The target is a lysozyme inhibitor LprI family protein from Phyllobacteriaceae, possibly a single domain of it.

Target sequence: MIVALFDRPDERSKPMRAIAIAIPALFSVMPAFASNWYEGDYQRCADEDTTVDIVMCVGGLHEEWDARLNAAYRTAIEPLEGERRTQFRDVQRAWIAYRDANCGYYRSGEGTIAAIEGNVCMFALTRDRAEELEMLVGQ

Starting antibody Fv, numbered sequentially along each chain: VH: EVQLQQSGTVLARPGASVKMSCEASGYTFDWYFMHWLKKRPGQGLEWIGTIYPLNGKTSYNQRFKGKAKLTAVTSTSTAYMELSSLTNEDSAVYYCTRSGPWFPLPNAFSYWGQGTTLTVSS VL: DIQMTQTTSSLSASLGDRVTISCRASQDISNYLTWYQQKPDGTVKLLIYYTKYLRSGVPSRFSGSGSGTDYSLTISNLEQEDVANYFCQQGYSLPWTFGGGTKLEIK

A model of the two together, with the target as the first chain:
Amino acid sequence: MIVALFDRPDERSKPMRAIAIAIPALFSVMPAFASNWYEGDYQRCADEDTTVDIVMCVGGLHEEWDARLNAAYRTAIEPLEGERRTQFRDVQRAWIAYRDANCGYYRSGEGTIAAIEGNVCMFALTRDRAEELEMLVGQ
Amino acid sequence: EVQLQQSGTVLARPGASVKMSCEASGYTFDWYFMHWLKKRPGQGLEWIGTIYPLNGKTSYNQRFKGKAKLTAVTSTSTAYMELSSLTNEDSAVYYCTRSGPWFPLPNAFSYWGQGTTLTVSS
Amino acid sequence: DIQMTQTTSSLSASLGDRVTISCRASQDISNYLTWYQQKPDGTVKLLIYYTKYLRSGVPSRFSGSGSGTDYSLTISNLEQEDVANYFCQQGYSLPWTFGGGTKLEIK
């Protein structure tokens, strides 16, 4: 797992822009389970010229939301004691393991689209969890 | 604020072992990679290895396998590096650094400790 | 191991100048290059990752460029706070390796 996380972002990028543009234009229906992954903050990265530029831009979005997630988690766990604190910590550790594995699955797919999908997965799941915890703590 | 507080200066004799620490605060310790770097005068930094406190997995620079051992204690948010069989080549400043969780930043070192100086002399 | 070389070990410039610091890799690192700033007090900041992407909070007068084996950090409109040691790091292949640094001073 840790070795796979050190793998380079995919340099298999031929100009994915032409392929990606054609694919979204032909299929304007968003998948129900992933419809929000490409919404909101992703739009700040949507117009980048190359696959690698999109991937790196989305990596920056992930860093921003990671800071929010970390802050929300610390606020949520701070008042917890004993068994409730342990349980909440264990839930969050399980969620992190799930996110890493799920997004690793998308990253290991075929073609240049897999690099985008992997990073968008990391960004979107981290954003969604941060928003969930912020809502829990009244932020 | 993210802070990495490293243990103090160490004076050691050849052949001994030393265990230095890196105590993290201001973030959730077990979610992020912790790296260790070596800096000798007149030389660039060397990457020693990385630990993921979430699961305890490690990755080492081949040059430091058998020399360095990385551990982490999540209950105290502290990472440790043990150096064994010390020689004067081990005299250096050692840094702990944190990288962001996963891509694209796992290979970019976002936060740094202040360094621990190790001097090995007879 | 990939060697990272910064041939200029120190650099002197005036306030307001544009300075360029170079970093060369012993092989193609496909833009996996990171720039760090170490202030005189020892504090280290990540400035730029993947050749040209500024870390959040880094002033826009910092920029990065390059490809293949040749990379550069440019500081425009030099300020007193930019007095520091600047070093590069490749993230292309293990082990991660670093340049020797370039110390920037104000005349």

All the structures and binding effects that follow were computed, and none was measured.

We begin with light-chain Y53->P, in CDR-L2, which was predicted to be deleterious. The tyrosine had hydrogen-bonded to target D53 and rested against target M56. Proline has neither the hydroxyl nor the reach for that, and it made no lasting contact. The starting design remained the best design so far.

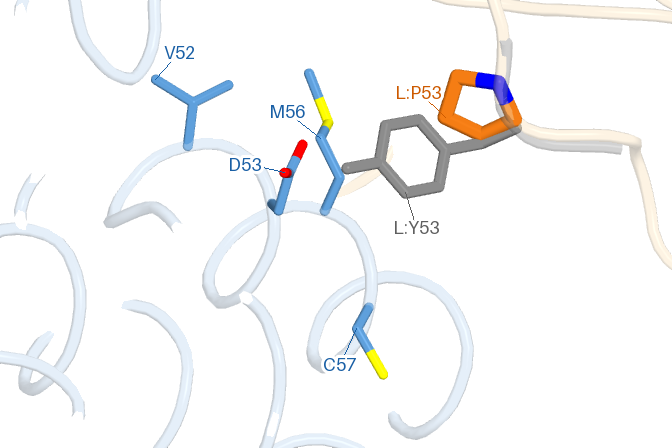
Light-chain Y53->P near target V52, D53, M56 and C57, with the old side chain gray, the new one orange and the target's residues blue. Here and below, any dashes link polar atoms that lie close in one sampled model; the description keeps to bonds found in a majority of the models.

Next came heavy-chain G100->L, in CDR-H3, and computed binding went up. Glycine had offered the target nothing to touch, whereas leucine lay against target E63 and D66. Even acidic residues have carbon stems that a nonpolar group can cover, so the leucine probably filled unused space. Heavy-chain Y32 also gained a hydrogen bond to target N70. This mutant became the best design so far.

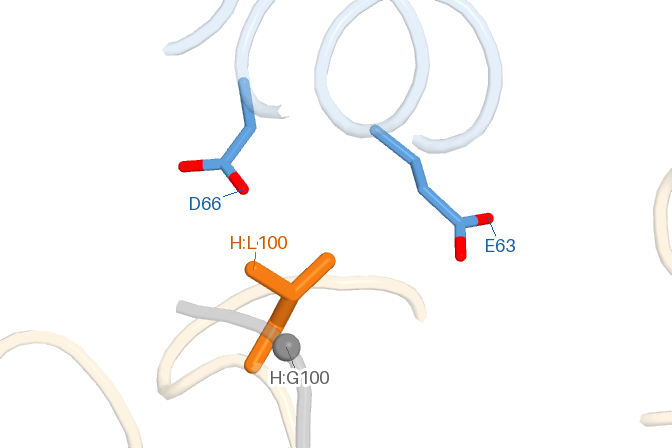
Heavy-chain G100->L with target E63 and D66.

Heavy-chain Y32->L, in CDR-H1, was predicted to be severely damaging. The tyrosine had packed against target D66 and hydrogen-bonded to both D66 and N70. Leucine cannot make those side-chain bonds, which is a plausible cause, but the mutant could not be placed reliably on the target, so its contacts are unknown. Tyrosine stayed.

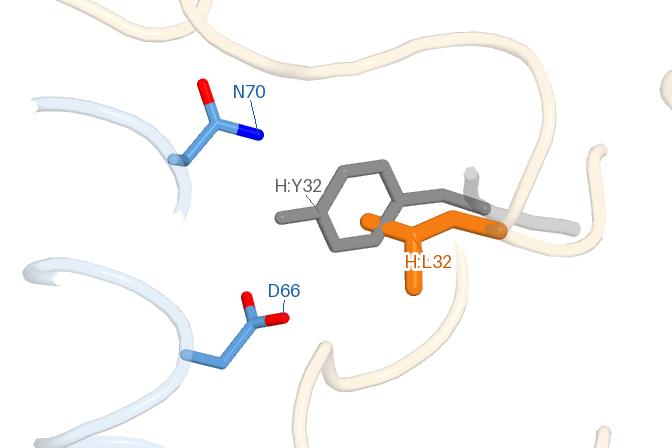
Heavy-chain Y32->L with target D66 and N70, the mutant laid onto the earlier design's pose.

Back in CDR-H3, heavy-chain L105->D was predicted to be neutral. By this stage the leucine had no persistent contact with the target, and the aspartate found none either. Nearby contacts were traded: heavy-chain F103, for instance, left target E63 for V55 and M56. The new charge apparently had nothing to work with, and it was not kept.

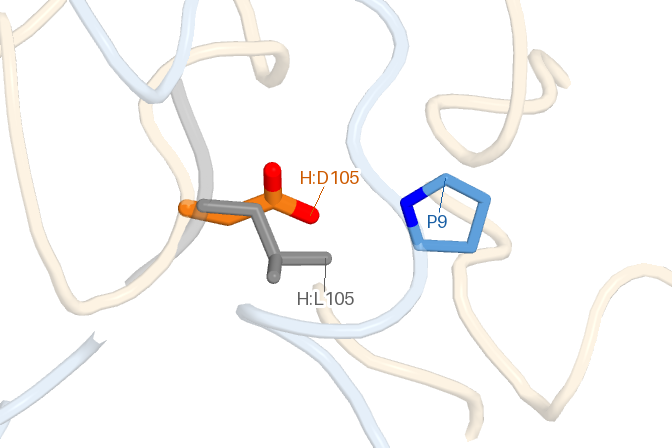
Heavy-chain L105->D near target P9.

At the same position, heavy-chain L105->H was expected to enhance affinity. Where leucine had stood clear, histidine only grazed target E63, which hardly explains the gain. The effect may have been indirect, since heavy-chain F103 moved from target G59 and E63 to the more hydrophobic P9 and V55, and heavy-chain G26 made a backbone hydrogen bond to target R74. Histidine joined heavy-chain L100 in the best design so far.

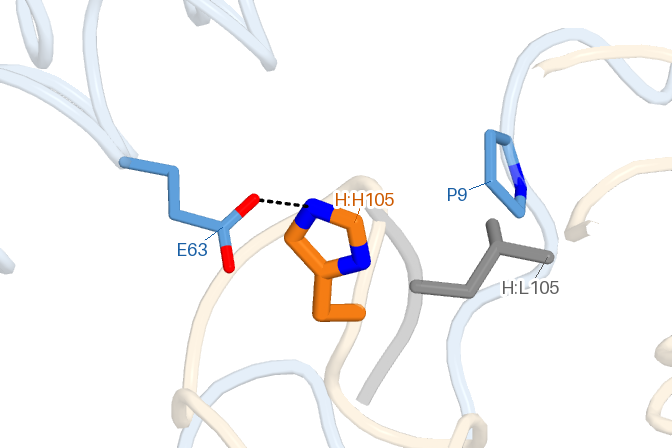
Heavy-chain L105->H with target P9 and E63.

The following mutant combined heavy-chain Y52->D, in CDR-H2, with heavy-chain L100->I, and computed binding went down. The tyrosine had brushed target I96 and D100, while the aspartate reached neither. Isoleucine kept only a faint touch on target E63, where leucine had covered E63 and D66, and the antibody shifted on the target. An acid near target D100 could be unwelcome, and so could branching close to the backbone at position 100, but the two effects cannot be separated. Neither replacement was kept.

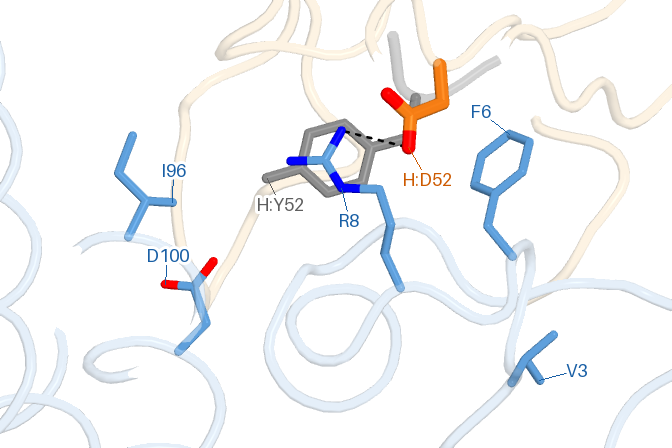
Heavy-chain Y52->D with target V3, F6, R8, I96 and D100.

In CDR-L3, light-chain S93->T together with L94->I was predicted to be tolerated, without a gain. Threonine skimmed target R8 just as serine had, and isoleucine met target F6 more lightly than leucine did. Both replacements preserve the character of the side chain, which may be why they mattered so little. The best design so far stood.

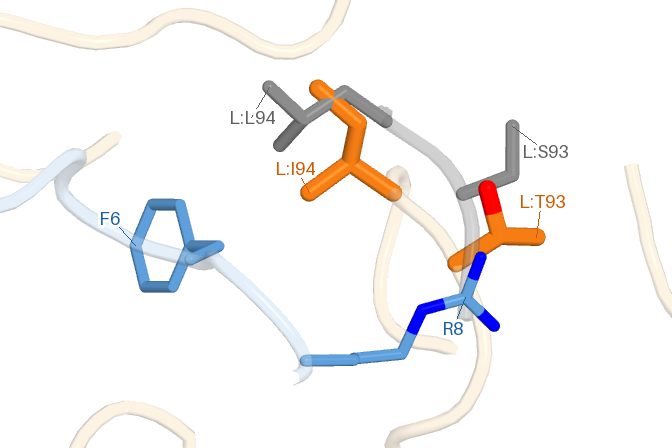
Light-chain S93->T and L94->I with target F6 and R8.

Heavy-chain L54->E, in CDR-H2, left computed binding about where it was. Leucine had leaned on target R93 and formed a backbone hydrogen bond with it. You might expect glutamate to pair with that arginine, but it made no stable contact. New interactions elsewhere, including a backbone hydrogen bond from heavy-chain F103 to target N119, may have offset the loss. Leucine was retained.

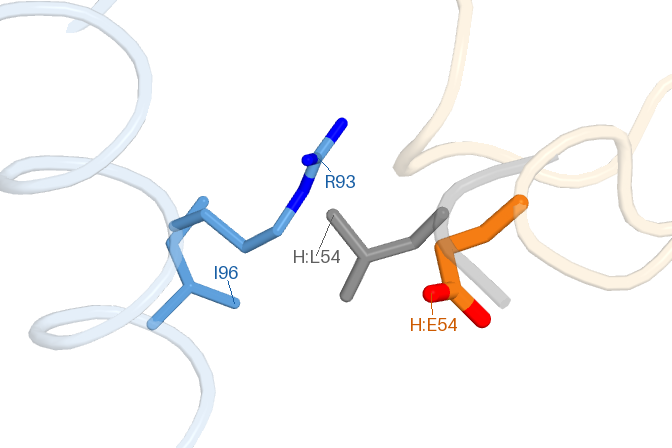
Heavy-chain L54->E with target R93 and I96.

Then came heavy-chain H105->R, which was expected to reduce affinity sharply. Histidine had sat lightly against target E63, but arginine ended up close to target R107, one positive charge beside another. The pose shifted, heavy-chain L100 came off target D66, and heavy-chain W102 lost its hydrogen bond to target N119. Repulsion is a reasonable inference, since leucine, aspartate and the usually uncharged histidine had all fared better here. Histidine stayed.

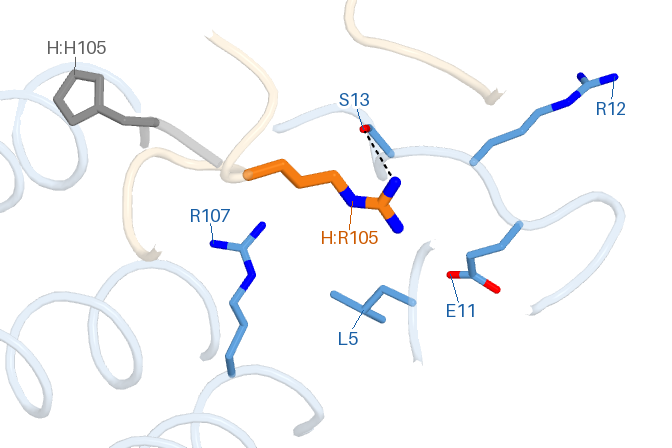
Heavy-chain H105->R with target L5, E11, R12, S13 and R107, the old binder laid onto the new pose.

One residue earlier in the loop, heavy-chain P104->Q was predicted to be deleterious. Proline had fitted against target M56 and G59, whereas glutamine lay on target H62 in an altered pose. Heavy-chain W102 gave up target C103, R107 and N119, and heavy-chain F103 took over part of that surface. Proline restricts the backbone, so it may have been holding its aromatic neighbours in place. The mutant was dropped.

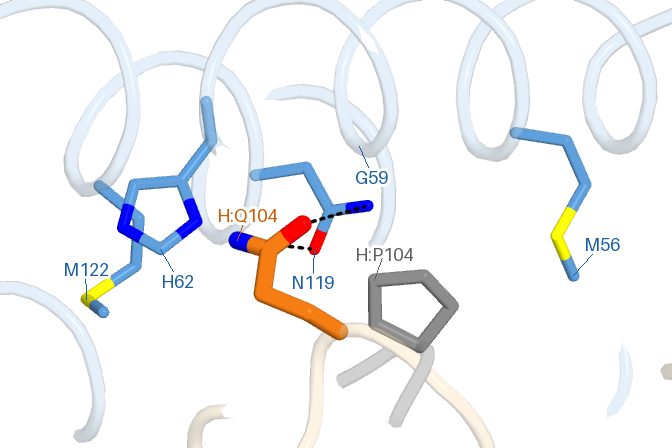
Heavy-chain P104->Q with target M56, G59, H62, N119 and M122.

With heavy-chain T58->A, in CDR-H2, computed binding fell. Threonine had made only glancing contact with target I2, and alanine lost it. Light-chain Y32 and Y92 also let go of target R8. So slight a local contact does not readily explain the result, and threonine was kept.

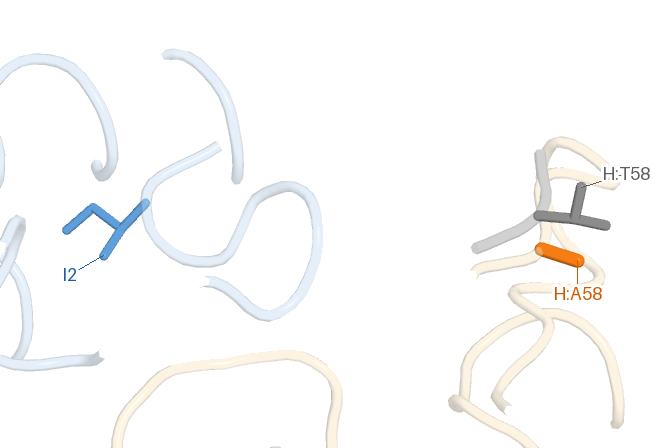
Heavy-chain T58->A with target I2.

Heavy-chain L54->F and F103->Y, made together, were predicted to be advantageous. Phenylalanine at 54 preserved the packing and backbone hydrogen bond with target R93 and extended to target I96. A flat ring suits both an arginine and an aliphatic neighbour. Tyrosine at 103 held on to target V55 but not P9 or M56, while light-chain S30 and Y32 picked up target P15 and S13, respectively. This mutant alone could not apportion the credit, and both replacements entered the best design so far.

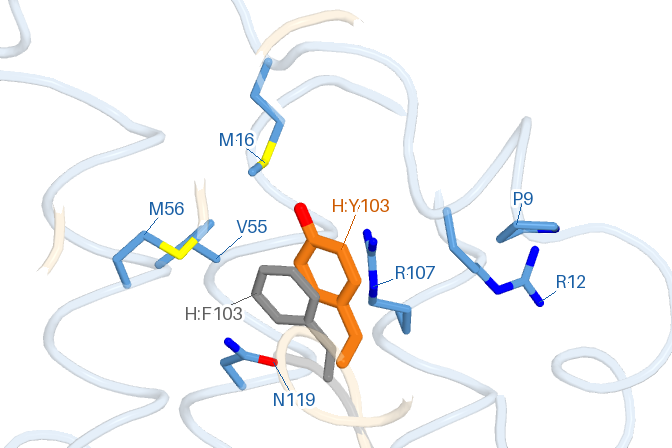
Heavy-chain F103->Y with target P9, R12, M16, V55, M56, R107 and N119.

Another pair, heavy-chain Y27->D in CDR-H1 and light-chain Y50->V in CDR-L2, was predicted to be strongly deleterious. The aspartate exchanged a backbone hydrogen bond to target R74 for a salt bridge with target R85 and packing on Y73 and I77. Next door, heavy-chain T28 lost target Y73 and its backbone bond to N70, and heavy-chain W31 lost target L69. The smaller valine still reached target M56, but no longer V52. Either replacement could have been responsible, and the new salt bridge did not rescue the mutant. Both tyrosines stayed.

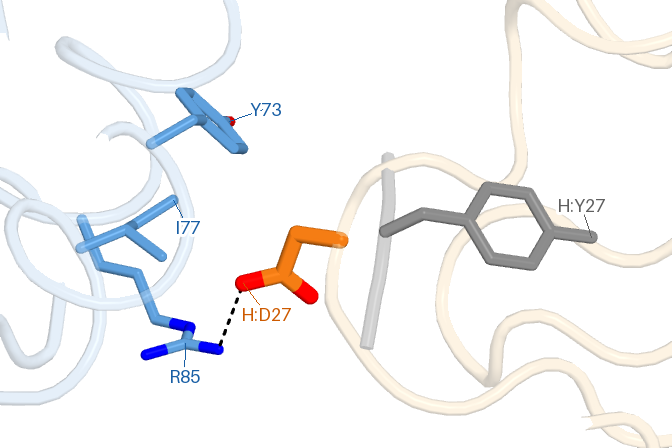
Heavy-chain Y27->D with target Y73, I77 and R85, the old binder laid onto the new pose.

Heavy-chain Y103->F, which restored the original residue while leaving F54 in place, was predicted to be neutral. Tyrosine had packed on target V55 alone. Phenylalanine added target P9, M56 and R107 and a backbone hydrogen bond to N119, though heavy-chain T50 and S59 lost target F6. Since either ring served about equally, the earlier gain most likely came from heavy-chain L54->F. The best design so far kept its tyrosine.

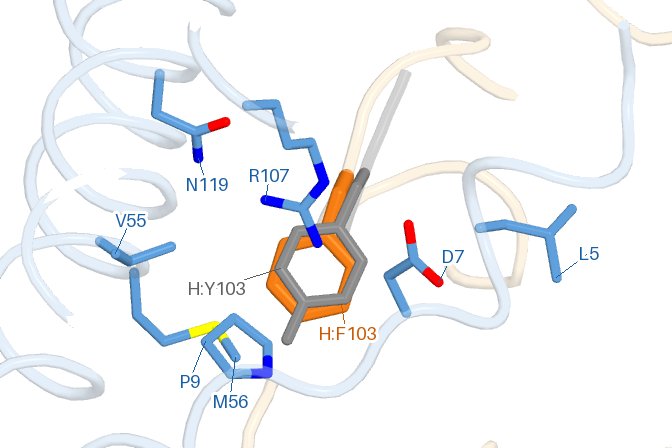
Heavy-chain Y103->F with target L5, D7, P9, V55, M56, R107 and N119.

For heavy-chain T50->S, in CDR-H2, computed binding dropped steeply. Threonine had pressed against target F6, and serine, only a methyl group smaller, no longer did. The pose moved, separating heavy-chain L100 from target D66 and heavy-chain W102 from target C103 and N119. That methyl may help to seat F6 and, with it, the wider interface. Threonine remained.

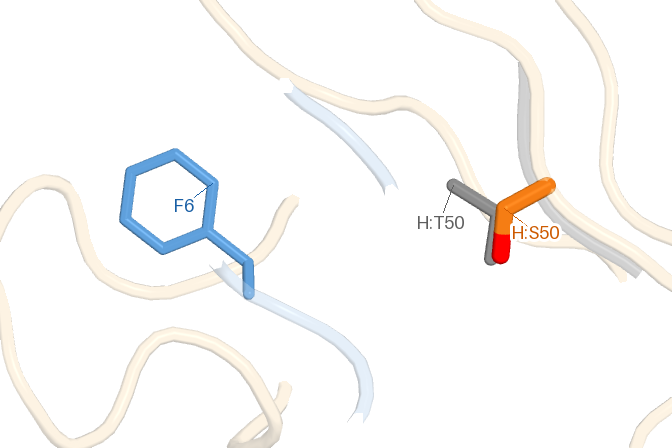
Heavy-chain T50->S with target F6.

In CDR-H3, heavy-chain W102->D was expected to reduce affinity greatly. Tryptophan had packed against target C103 and M122 and hydrogen-bonded to N119. Aspartate managed just a backbone hydrogen bond to target R8, and heavy-chain L100 and P104 lost their footing on target E63, D66 and M56. A small charged group is a poor match for that sulfur-containing, nonpolar patch, and the tryptophan probably anchored the loop. It was retained.

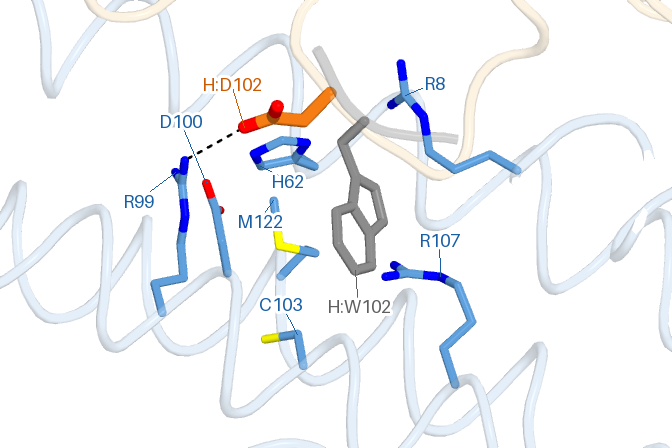
Heavy-chain W102->D with target R8, H62, R99, D100, C103, R107 and M122.

Light-chain S93->V, in CDR-L3, was predicted to be tolerated, with no clear change in binding. Serine had just brushed target P9, and valine just brushed target R8. Light-chain S30 and Y32 lost contacts with target P15 and S13 at no evident cost. As with threonine earlier, the position seemed too peripheral to matter much, and serine stayed.

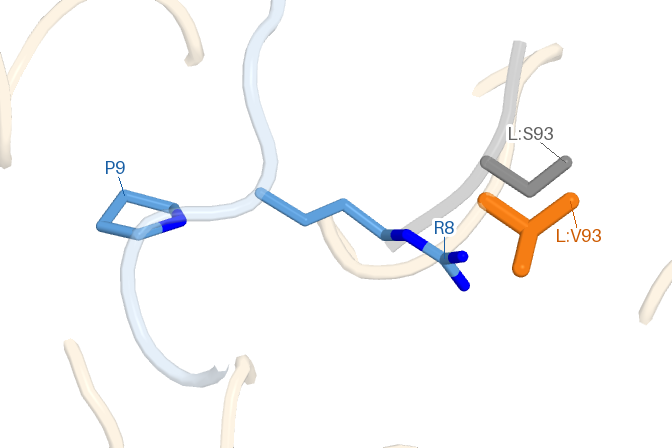
Light-chain S93->V with target R8 and P9.

The best design overall therefore carried heavy-chain L54->F, G100->L, F103->Y and L105->H, with the light chain unchanged. It was predicted to bind far better than the starting antibody, and its interface was modelled with confidence.

Final sequences: VH: EVQLQQSGTVLARPGASVKMSCEASGYTFDWYFMHWLKKRPGQGLEWIGTIYPFNGKTSYNQRFKGKAKLTAVTSTSTAYMELSSLTNEDSAVYYCTRSLPWYPHPNAFSYWGQGTTLTVSS VL: DIQMTQTTSSLSASLGDRVTISCRASQDISNYLTWYQQKPDGTVKLLIYYTKYLRSGVPSRFSGSGSGTDYSLTISNLEQEDVANYFCQQGYSLPWTFGGGTKLEIK

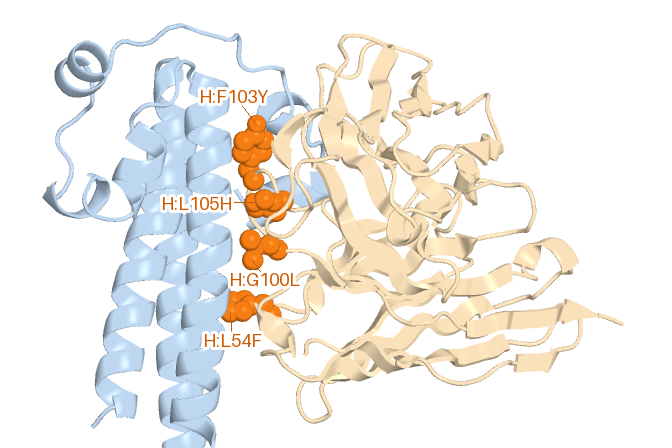
The whole final complex, with the target pale blue, the antibody pale orange and the side chains that differ from the start as orange spheres.

So what does this target want from a binder? The predictions favor a tyrosine at heavy-chain 32 to hydrogen-bond with target D66 and N70, a tryptophan at heavy-chain 102 against target C103, N119 and M122, and a threonine at heavy-chain 50 against target F6. They also favor tyrosine at light-chain 53 for target D53 and M56, proline at heavy-chain 104 beside target M56 and, less explicably, threonine at heavy-chain 58. Heavy-chain T28, D30 and W31 and light-chain R55 contributed further modelled contacts, but were never varied.

The predicted gains came from leucine at heavy-chain 100, covering target E63 and D66, from histidine at heavy-chain 105, which in the final model hydrogen-bonded to the backbone of target G59, and most likely from phenylalanine at heavy-chain 54, spanning target R93 and I96. Heavy-chain 103 accepted either phenylalanine or tyrosine, and light-chain 93 and 94 tolerated the modest replacements tried.

The predictions argue against shrinking the anchoring side chains, even by a methyl group, and against an arginine at heavy-chain 105, close to target R107. No mutant that introduced an acid improved computed binding, even when a salt bridge formed. What the predictions favor here is close nonpolar and aromatic packing that leaves the existing hydrogen bonds intact.